# Editing an antibody Fv against a Bacteroidota sugar isomerase

A lone tryptophan sits among the many charged and polar side chains of this site, which is built from helices and neighboring loops. The target is a Bacteroidota protein containing a bifunctional glucose-6-phosphate/mannose-6-phosphate isomerase C-terminal domain. All structures and changes in binding here come from computation, with nothing measured.

Target sequence: MALPPDKPAPRACLGYSFVQQLFILKKLGLIGGQLLEDVRASIDLLTDLQPQIKEQAMHIARKIQDKRPVIYAADRMEAVAIRFRQQLAENAKMLSWHHVFPELNHNELVGWRTPDDSLAPIYIRNRDDHRRTQIRMDITQEIIRKYTPHVIEIWSKGGSFAEQIMYCVHLTDWVSVFLADLRKVDVMEIDAINHLKSALAKV

Starting Fv: VH: EVKLDETGGGLVQPGRPMKLSCVASGFSKRSFIVNWVRQSPEKGLEWVAQIEILGPRVETYYSDSVKGRFTISRDDSKSSVYLQMNNLRVEDMGIYYCTGVQRQIYYWGQGTSVTVSS VL: DVVMTQTPLSLPVSLGDQASISCRSSQSLDPWITPESFRWYLQKPGQSPKVLIYKMSNRASGVPDRFSGSGSGTDFTLKISRVEAEDLGVYFCSQTRFMQLTFGGGTKLEIK

Co-folded model of the target and the binder:
Amino acid sequence: MALPPDKPAPRACLGYSFVQQLFILKKLGLIGGQLLEDVRASIDLLTDLQPQIKEQAMHIARKIQDKRPVIYAADRMEAVAIRFRQQLAENAKMLSWHHVFPELNHNELVGWRTPDDSLAPIYIRNRDDHRRTQIRMDITQEIIRKYTPHVIEIWSKGGSFAEQIMYCVHLTDWVSVFLADLRKVDVMEIDAINHLKSALAKV
Amino acid sequence: EVKLDETGGGLVQPGRPMKLSCVASGFSKRSFIVNWVRQSPEKGLEWVAQIEILGPRVETYYSDSVKGRFTISRDDSKSSVYLQMNNLRVEDMGIYYCTGVQRQIYYWGQGTSVTVSS
Amino acid sequence: DVVMTQTPLSLPVSLGDQASISCRSSQSLDPWITPESFRWYLQKPGQSPKVLIYKMSNRASGVPDRFSGSGSGTDFTLKISRVEAEDLGVYFCSQTRFMQLTFGGGTKLEIK
């Protein structure tokens, strides 16, 4: 039997590739040892929490399978939101958008005017975020729940920022992979991107 | 070297409290997971509580049979995890193990005996 | 909540025999999603349990290759190809899915 589970291999998580690149940079003397130690702690955290991360990711994937994800994060966590949005497109073939606090309280919030059961807001939360950001997220969720019941929270784990970032990236990467499986799409299909790259190679 | 050492067991009357300690040496100071598991002849191995140590924060979980009566906690300065057991019942009797996982290696202490008897 | 049911409760063997122990979960454990969650333990007399198999089929350090684990969905099996004296004791299966750590009732492997 070929091995066509319609799901990607567990090693498809990009966090381990990132860690190997950081380790190479340290051997070359290009980054400091403290960042490498935080990243090592991140690997240990992710390794020990794999069952919970995968289970939570599948739970989230099932909740948003037929919804449009709307990804909200604190400004300093924006890289997680951007990556999640990109991974949803690349792996699950799903369009989404993101916004960040506090700016979304000044513009996007007023756009929530019409009940829309097809939208699934996903809040990327970090307990180490500034208290004012925590309050903004709580109030914003309360307002948005008037327009959709499909509000989801993702809380970071770990004692360092590196751990918190890598935890959220790892979890949301698995959400995108499980969505691909649930939606029966090929995560390796990037024909539109390959077509664009081929067209652009003609300088 | 990773080690787990349980202490604090003994004889206790029903309805009374008892506190178990687990010294967790050699574990990473960053993030790790500790469970209390008890063993009795009637019920075998039974999970009791979990603490996820996540840097300065912890998250705790309890089996339904002990929720509200037992509290798991840690003292980072002593590298210790505690199980405060209130309102003990005869069915709580058994050998209590602390067990931890780090880098997919699973560690068990030698256990401490809890006897609940009038 | 997940219930783990082991059979048999007692397994008498002669040294050199093949042995097989079954564990059944009350809810499906999708092995490709949660292989990290399923383990086999061996508890020798007077000792605490020690992990034998983790991630469904991976042998822990120092565990001989006569031990193998397999299974999917709700049904899991531990096999010992040739039982030796040091293999005697009580075997437990375990899972951590659904934020719960639960164990099977145990199988006593004994000489007979």

HC and LC mark the binder's heavy and light chains, each numbered sequentially. Every mutant is made from, and compared with, the parent sequence, meaning the best design so far.

## Mutant 1

The edits are HC R30→K/HC G55→Y/LC D30→T/LC R97→M. HC R30 lies against target D38 and A41 and forms salt bridges with D38 and E163. HC G55 grazes target G159, LC R97 grazes target E55, and LC D30 has no stable partner.

The combination is predicted to render the binder far less potent. No reliable pose emerges, so no single edit can be blamed. The parent sequence stays.

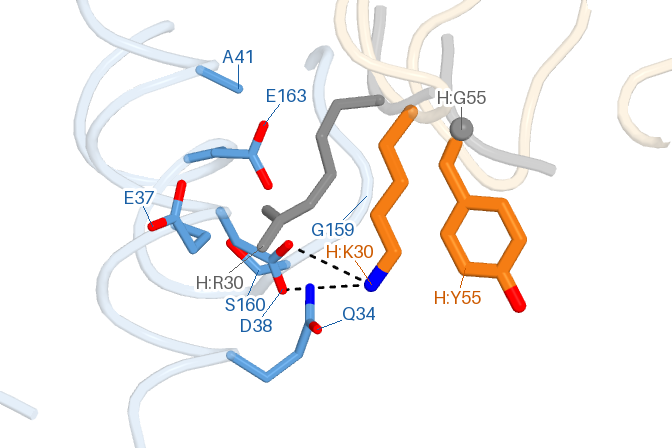
HC R30→K/HC G55→Y near target D38, A41, G159 and E163, with old side chains in gray, new ones in orange and target residues in blue. Dashes in these pictures mark polar contacts in a single prediction; the text follows the consensus of the predictions, so the two can differ.

## Mutant 2

LC D30→H replaces the CDR-L1 aspartate, which makes no lasting contact with the target.

Taken alone, this variant may well bind more tightly than the parent sequence, the model predicts. LC H30 packs against target M58 and F178 and hydrogen-bonds to D181. The imidazole probably suits this spot because it offers a flat face to the nonpolar residues and a donor to the acid, which aspartate would tend to repel. The edit is carried forward.

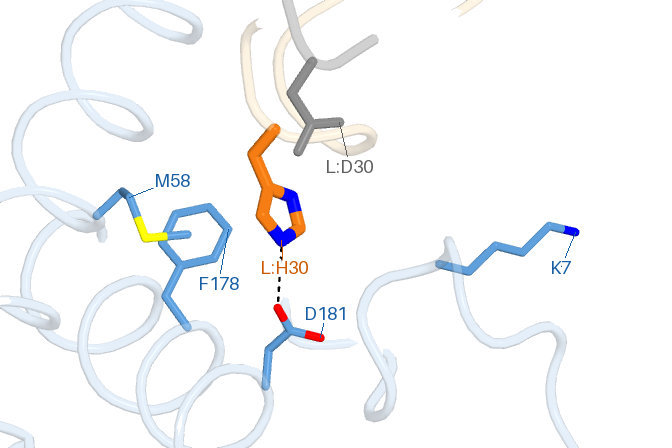
LC D30→H with target M58, F178 and D181.

## Mutant 3

The edits are HC S28→T/HC R57→F/HC V101→D/LC F98→Y. HC R57 rests on target R127 and pairs with D128. LC F98 meets target E55 through packing and a backbone hydrogen bond. HC S28 and HC V101 only brush target D44 and D48, respectively.

Predicted binding deteriorates sharply, and the complex cannot be modelled with confidence. Removing a salt bridge and placing an acid near target D48 are both plausible costs, but neither is isolated. The edits are dropped.

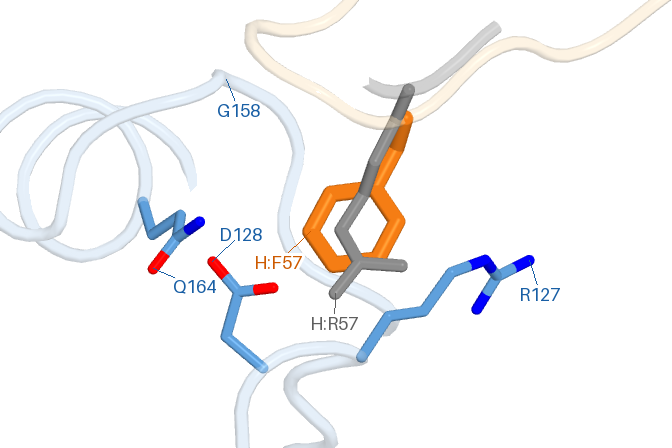
HC R57→F laid onto the parent's pose, near target R127 and D128.

## Mutant 4

LC W32→L changes a CDR-L1 tryptophan that lies against target W174, V177 and F178, with a backbone hydrogen bond to K54.

The predicted outcome is a loss of binding. LC L32 only skims target D6, and LC H30 loses M58, F178 and D181. LC I33 and T34 pick up target K54, and LC E36 reaches Q50. The loop seems to shift without the broad indole to seat it on the hydrophobic patch. Tryptophan stays.

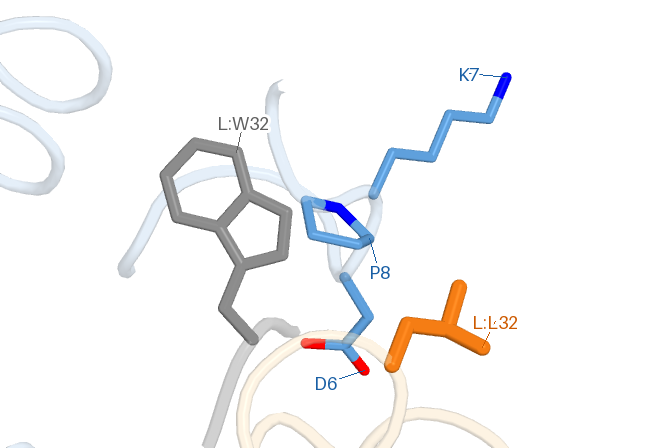
LC W32→L near target D6, K7 and P8, with the old binder laid onto the new pose.

## Mutant 5

The edits are HC R30→Y/HC G55→S/LC I33→E/LC S37→A. HC R30 bridges target D38 and E163, and LC I33 packs against target K54 and F178. HC G55 is barely in reach of target G159, and LC S37 has no regular contact.

The variant's computed affinity decreases greatly, with no dependable pose. Losing the arginine's charge or putting a carboxylate beside target F178 could each hurt, though their shares are unknown. The parent sequence is unchanged.

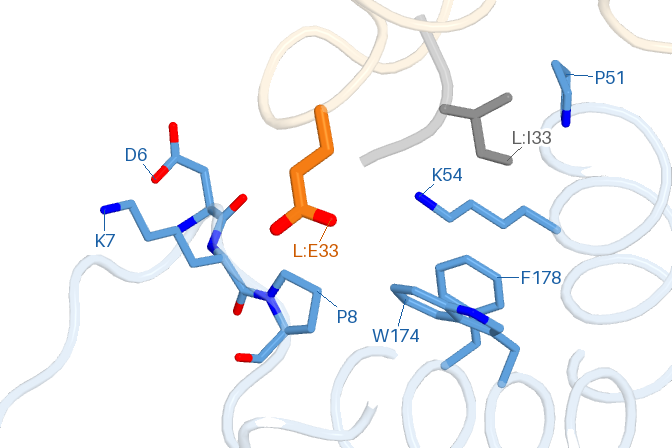
LC I33→E laid onto the parent's pose, near target K54, W174 and F178.

## Mutant 6

The edits are HC K29→R/HC L54→F/HC R103→G/LC E36→S. HC K29 touches target D44 and pairs with D48, while HC L54 rests on target K157. HC R103 grazes target T47 and D48, and LC E36 forms a salt bridge with target K54.

Together they render the binder more potent in the prediction. HC R29 bridges both target D44 and D48, and HC F54 spreads over target L45, K157 and G158. The HC G103 backbone hydrogen-bonds to target D48, while LC S36 trades its salt bridge for packing on target P51. HC Q104 also reaches target T47, and LC W32 reaches D181.

The guanidinium's wider reach and the ring's larger surface may both help, but the credit belongs to the set. All four edits are carried forward.

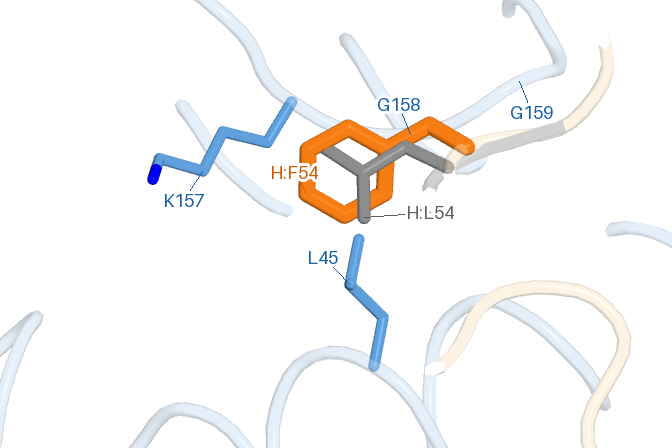
HC L54→F with target L45, K157, G158 and G159.

## Mutant 7

LC T96→I alters a CDR-L3 threonine that sits against target Q52.

On its own, this variant is expected to bind less tightly than the parent sequence. LC I96 adds target P51, and new contacts appear at target D48 and E55, but HC R30 loses D38, A41 and E163. The larger side chain may tilt the Fv, gaining local packing at the price of distant salt bridges. Threonine is retained.

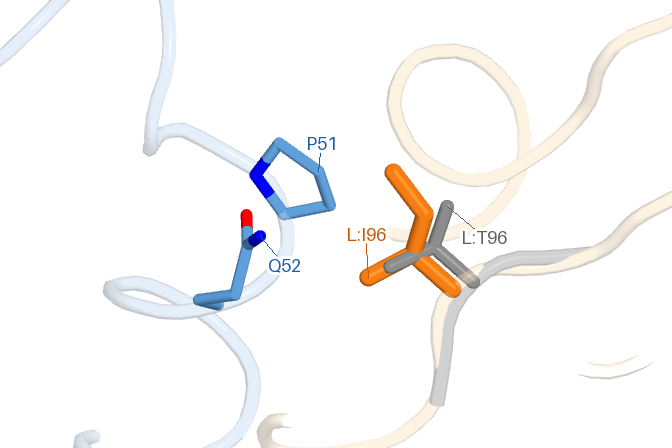
LC T96→I with target P51 and Q52.

## Mutant 8

The edits are HC I33→M/HC E59→K/LC I33→L/LC R97→M. HC I33 contacts target L49, and HC E59 pairs with target R127. LC I33 lies against target K54 and F178, and LC R97 forms a salt bridge with target E55.

Modelled binding deteriorates severely, leaving no trustworthy pose. The charge reversal near target R127 is a reasonable suspect, but it is not tested alone. None of the edits is kept.

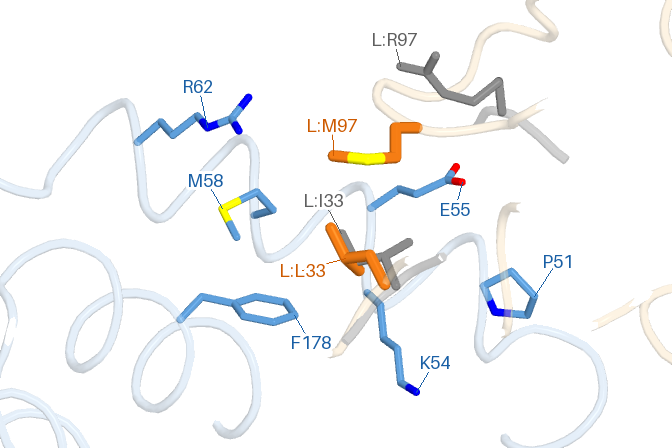
LC I33→L/LC R97→M near target K54, E55, M58 and F178.

## Mutant 9

LC L29→V shortens a CDR-L1 side chain that just reaches target E55.

The computed outcome is no real change in binding. LC V29 has no steady contact, and LC W32 picks up target P10. The leucine's light touch apparently contributes little. The parent sequence stays.

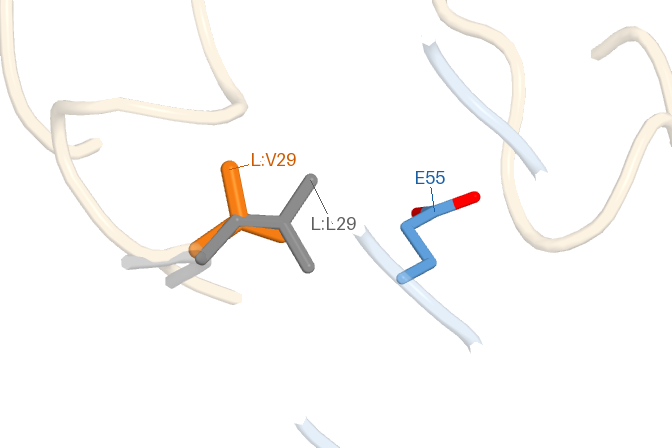
LC L29→V near target E55.

## Mutant 10

The edits are HC F32→R/HC E52→Q. HC F32, in CDR-H1, has no consistent target contact, while HC E52, in CDR-H2, forms a salt bridge with target K157.

The variant's predicted affinity increases. HC Q52 hydrogen-bonds to both target Q52 and target K157, and HC I33 gains packing on target D48. HC R32 still has no steady partner. An amide can both donate and accept hydrogen bonds, and the added net positive charge may suit this acid-rich surface. The two effects cannot be separated, and both edits are carried forward.

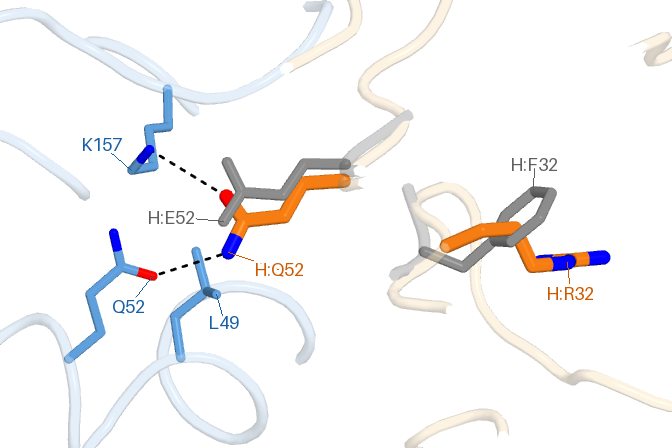
HC F32→R/HC E52→Q with target L49, Q52 and K157.

## Mutant 11

HC F54→Y adds a hydroxyl to the ring covering target L45, K157 and G158.

The edit renders the binder neither more nor less potent in the model. HC Y54 covers the same residues, although framework residue HC Y61 loses its hydrogen bond to target K157. The shared ring presumably does the work. Phenylalanine remains.

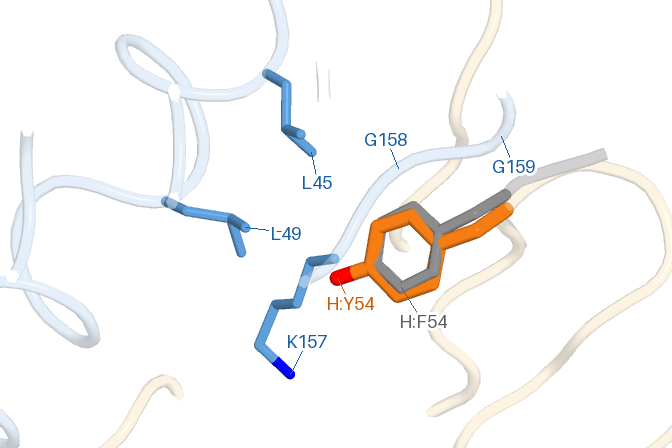
HC F54→Y with target L45, K157 and G158.

## Mutant 12

The edits are HC I33→H/LC W32→I. HC I33 packs against target D48 and L49. LC W32 now spans target L3, P5, W174, V177, F178 and D181, with hydrogen bonds to the P4 backbone and, through its own backbone, to K54.

This variant may well bind less tightly than the parent sequence, by prediction. HC H33 keeps only target L49, LC I32 touches just K54, W174 and F178, and HC Q104 stops packing on T47. The shrunken footprint at LC position 32 fits mutant 4, though the HC edit may contribute. Both edits are dropped.

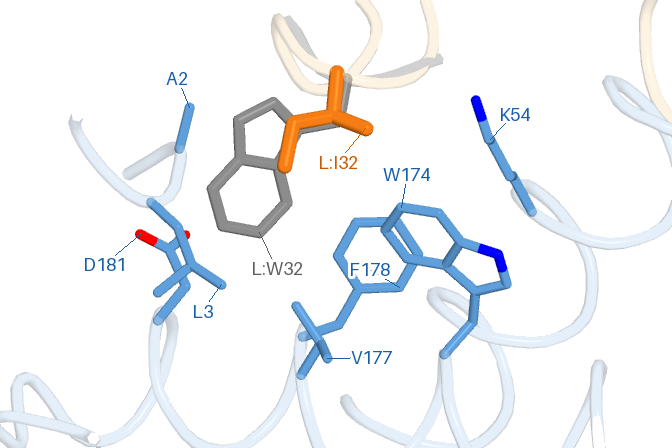
LC W32→I with target L3, K54, W174, V177, F178 and D181.

## Mutant 13

LC H30→N replaces the histidine that packs against target M58, F178 and D181 and hydrogen-bonds to D181.

Computed binding deteriorates. LC N30 keeps M58 and the hydrogen bond but loses F178. LC W32 slips off target V177 and D181, and HC Q104 loses its hydrogen bond to T47, despite new packing by LC I33 and T96. With aspartate also inferior here, the ring's packing appears to matter beyond the hydrogen bond. Histidine stays.

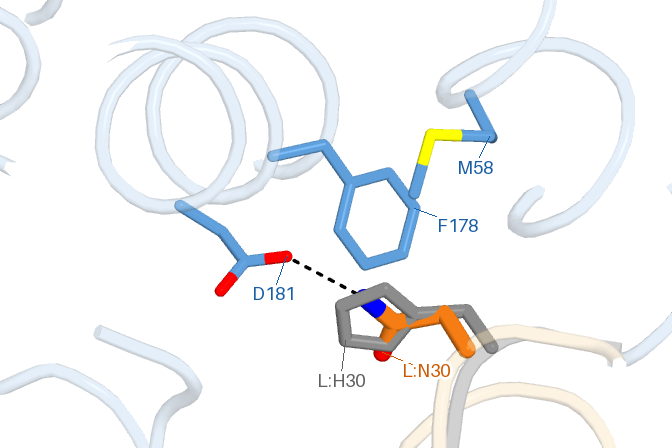
LC H30→N with target M58, F178 and D181.

## Mutant 14

LC R97→E reverses the charge of a CDR-L3 residue paired with target E55.

The predicted outcome is essentially unchanged binding. LC E97 hardly contacts E55, and LC W32 loses target L3. The salt bridge may be worth little because it is exposed to water, though the contacts do not explain why the like charge is tolerated. The edit is not adopted.

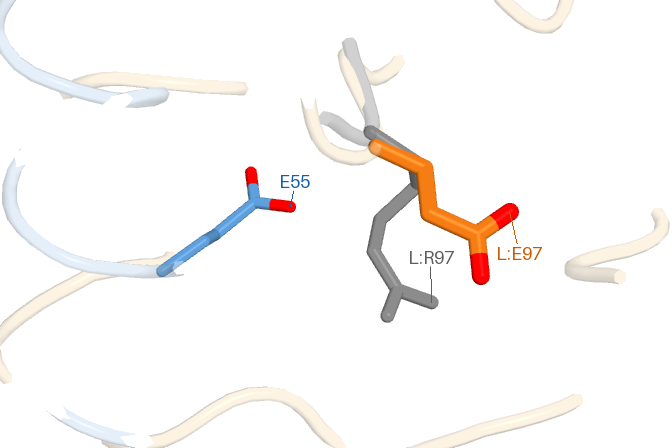
LC R97→E near target E55.

## Mutant 15

LC M99→S trims a CDR-L3 methionine that rests on target Q52.

The variant's modelled affinity is maintained. LC S99 barely reaches Q52, which suggests that the methionine's packing adds little. The parent sequence stays.

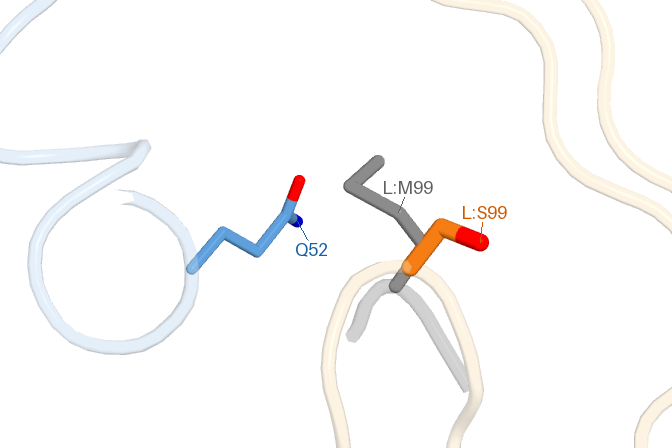
LC M99→S near target Q52.

## Mutant 16

LC M99→W puts a large ring in place of the same methionine beside target Q52.

The edit is predicted to leave the binder about as potent as before. LC W99 only grazes target Q52, HC Q50 gains a hydrogen bond to that residue, and LC W32 loses target L3. With small and large side chains both tolerated, this position probably has room to spare. Methionine is retained.

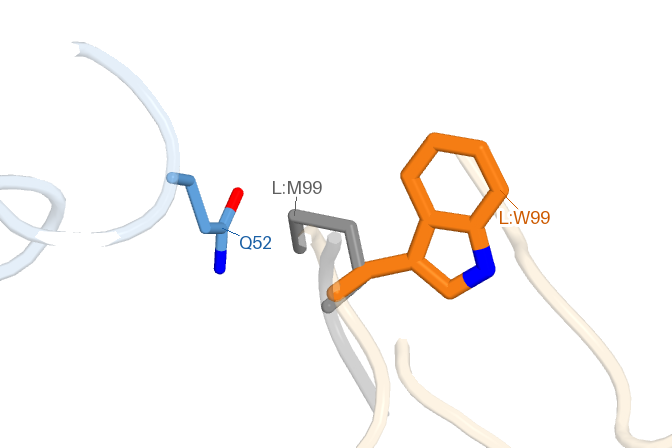
LC M99→W near target Q52.

## Mutant 17

HC Q104→H changes a CDR-H3 glutamine that packs against target T47 and hydrogen-bonds to its backbone.

Taken alone, this variant is expected to bind about as tightly as the parent sequence. HC H104 only brushes T47, while LC F98 gains packing on target Q56. Either the lost hydrogen bond is minor or the new contact offsets it. Glutamine stays.

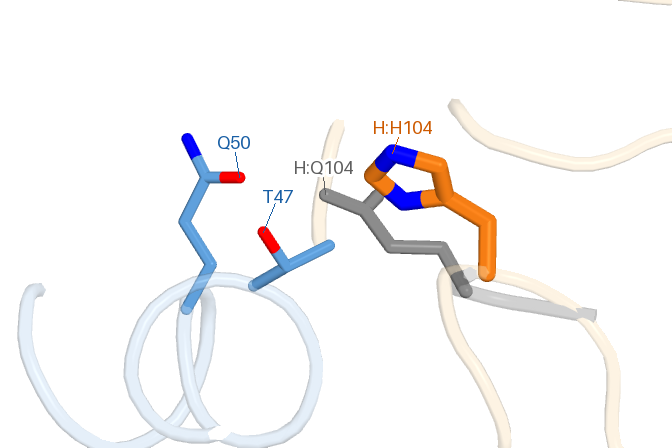
HC Q104→H with target T47 and Q50.

## The resulting design

The best design is mutant 10, which is predicted to bind far better than the starting Fv and has a confidently modelled interface. It carries HC K29→R/HC F32→R/HC E52→Q/HC L54→F/HC R103→G/LC D30→H/LC E36→S.

Final Fv: VH: EVKLDETGGGLVQPGRPMKLSCVASGFSRRSRIVNWVRQSPEKGLEWVAQIQIFGPRVETYYSDSVKGRFTISRDDSKSSVYLQMNNLRVEDMGIYYCTGVQGQIYYWGQGTSVTVSS VL: DVVMTQTPLSLPVSLGDQASISCRSSQSLHPWITPSSFRWYLQKPGQSPKVLIYKMSNRASGVPDRFSGSGSGTDFTLKISRVEAEDLGVYFCSQTRFMQLTFGGGTKLEIK

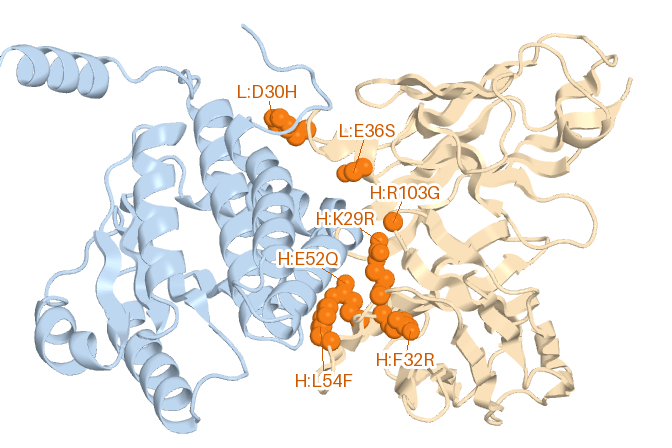
The final complex, with the target in pale blue, the binder in pale orange and the side chains that differ from the start as orange spheres.

## What this target wants

The predictions most clearly favor rings in CDR-L1. Tryptophan at LC 32 covers the target's W174, V177 and F178 patch, and histidine at LC 30 combines packing on M58 and F178 with a hydrogen bond to D181. LC I33 adds nonpolar contact beside them.

On the HC side, the favored design sets R29 against target D44 and D48, and R30 against target D38 and E163. It surrounds target K157 with an aromatic ring at HC 54, where phenylalanine and tyrosine do equally well, and with polar partners at HC Q52, E59 and Y61. HC G103 offers its backbone to target D48. Support for most of these residues comes from grouped edits and contacts, so their individual worth is less certain.

LC 29, 97 and 99 and HC 104 tolerate the single edits tried, without predicted gain. The predictions argue against aliphatic replacements at LC 32, aspartate or asparagine at LC 30, and isoleucine at LC 96. They also suggest caution with combinations that disturb the salt bridges of HC R30, R57 or E59, since every such set tried loses a reliable pose.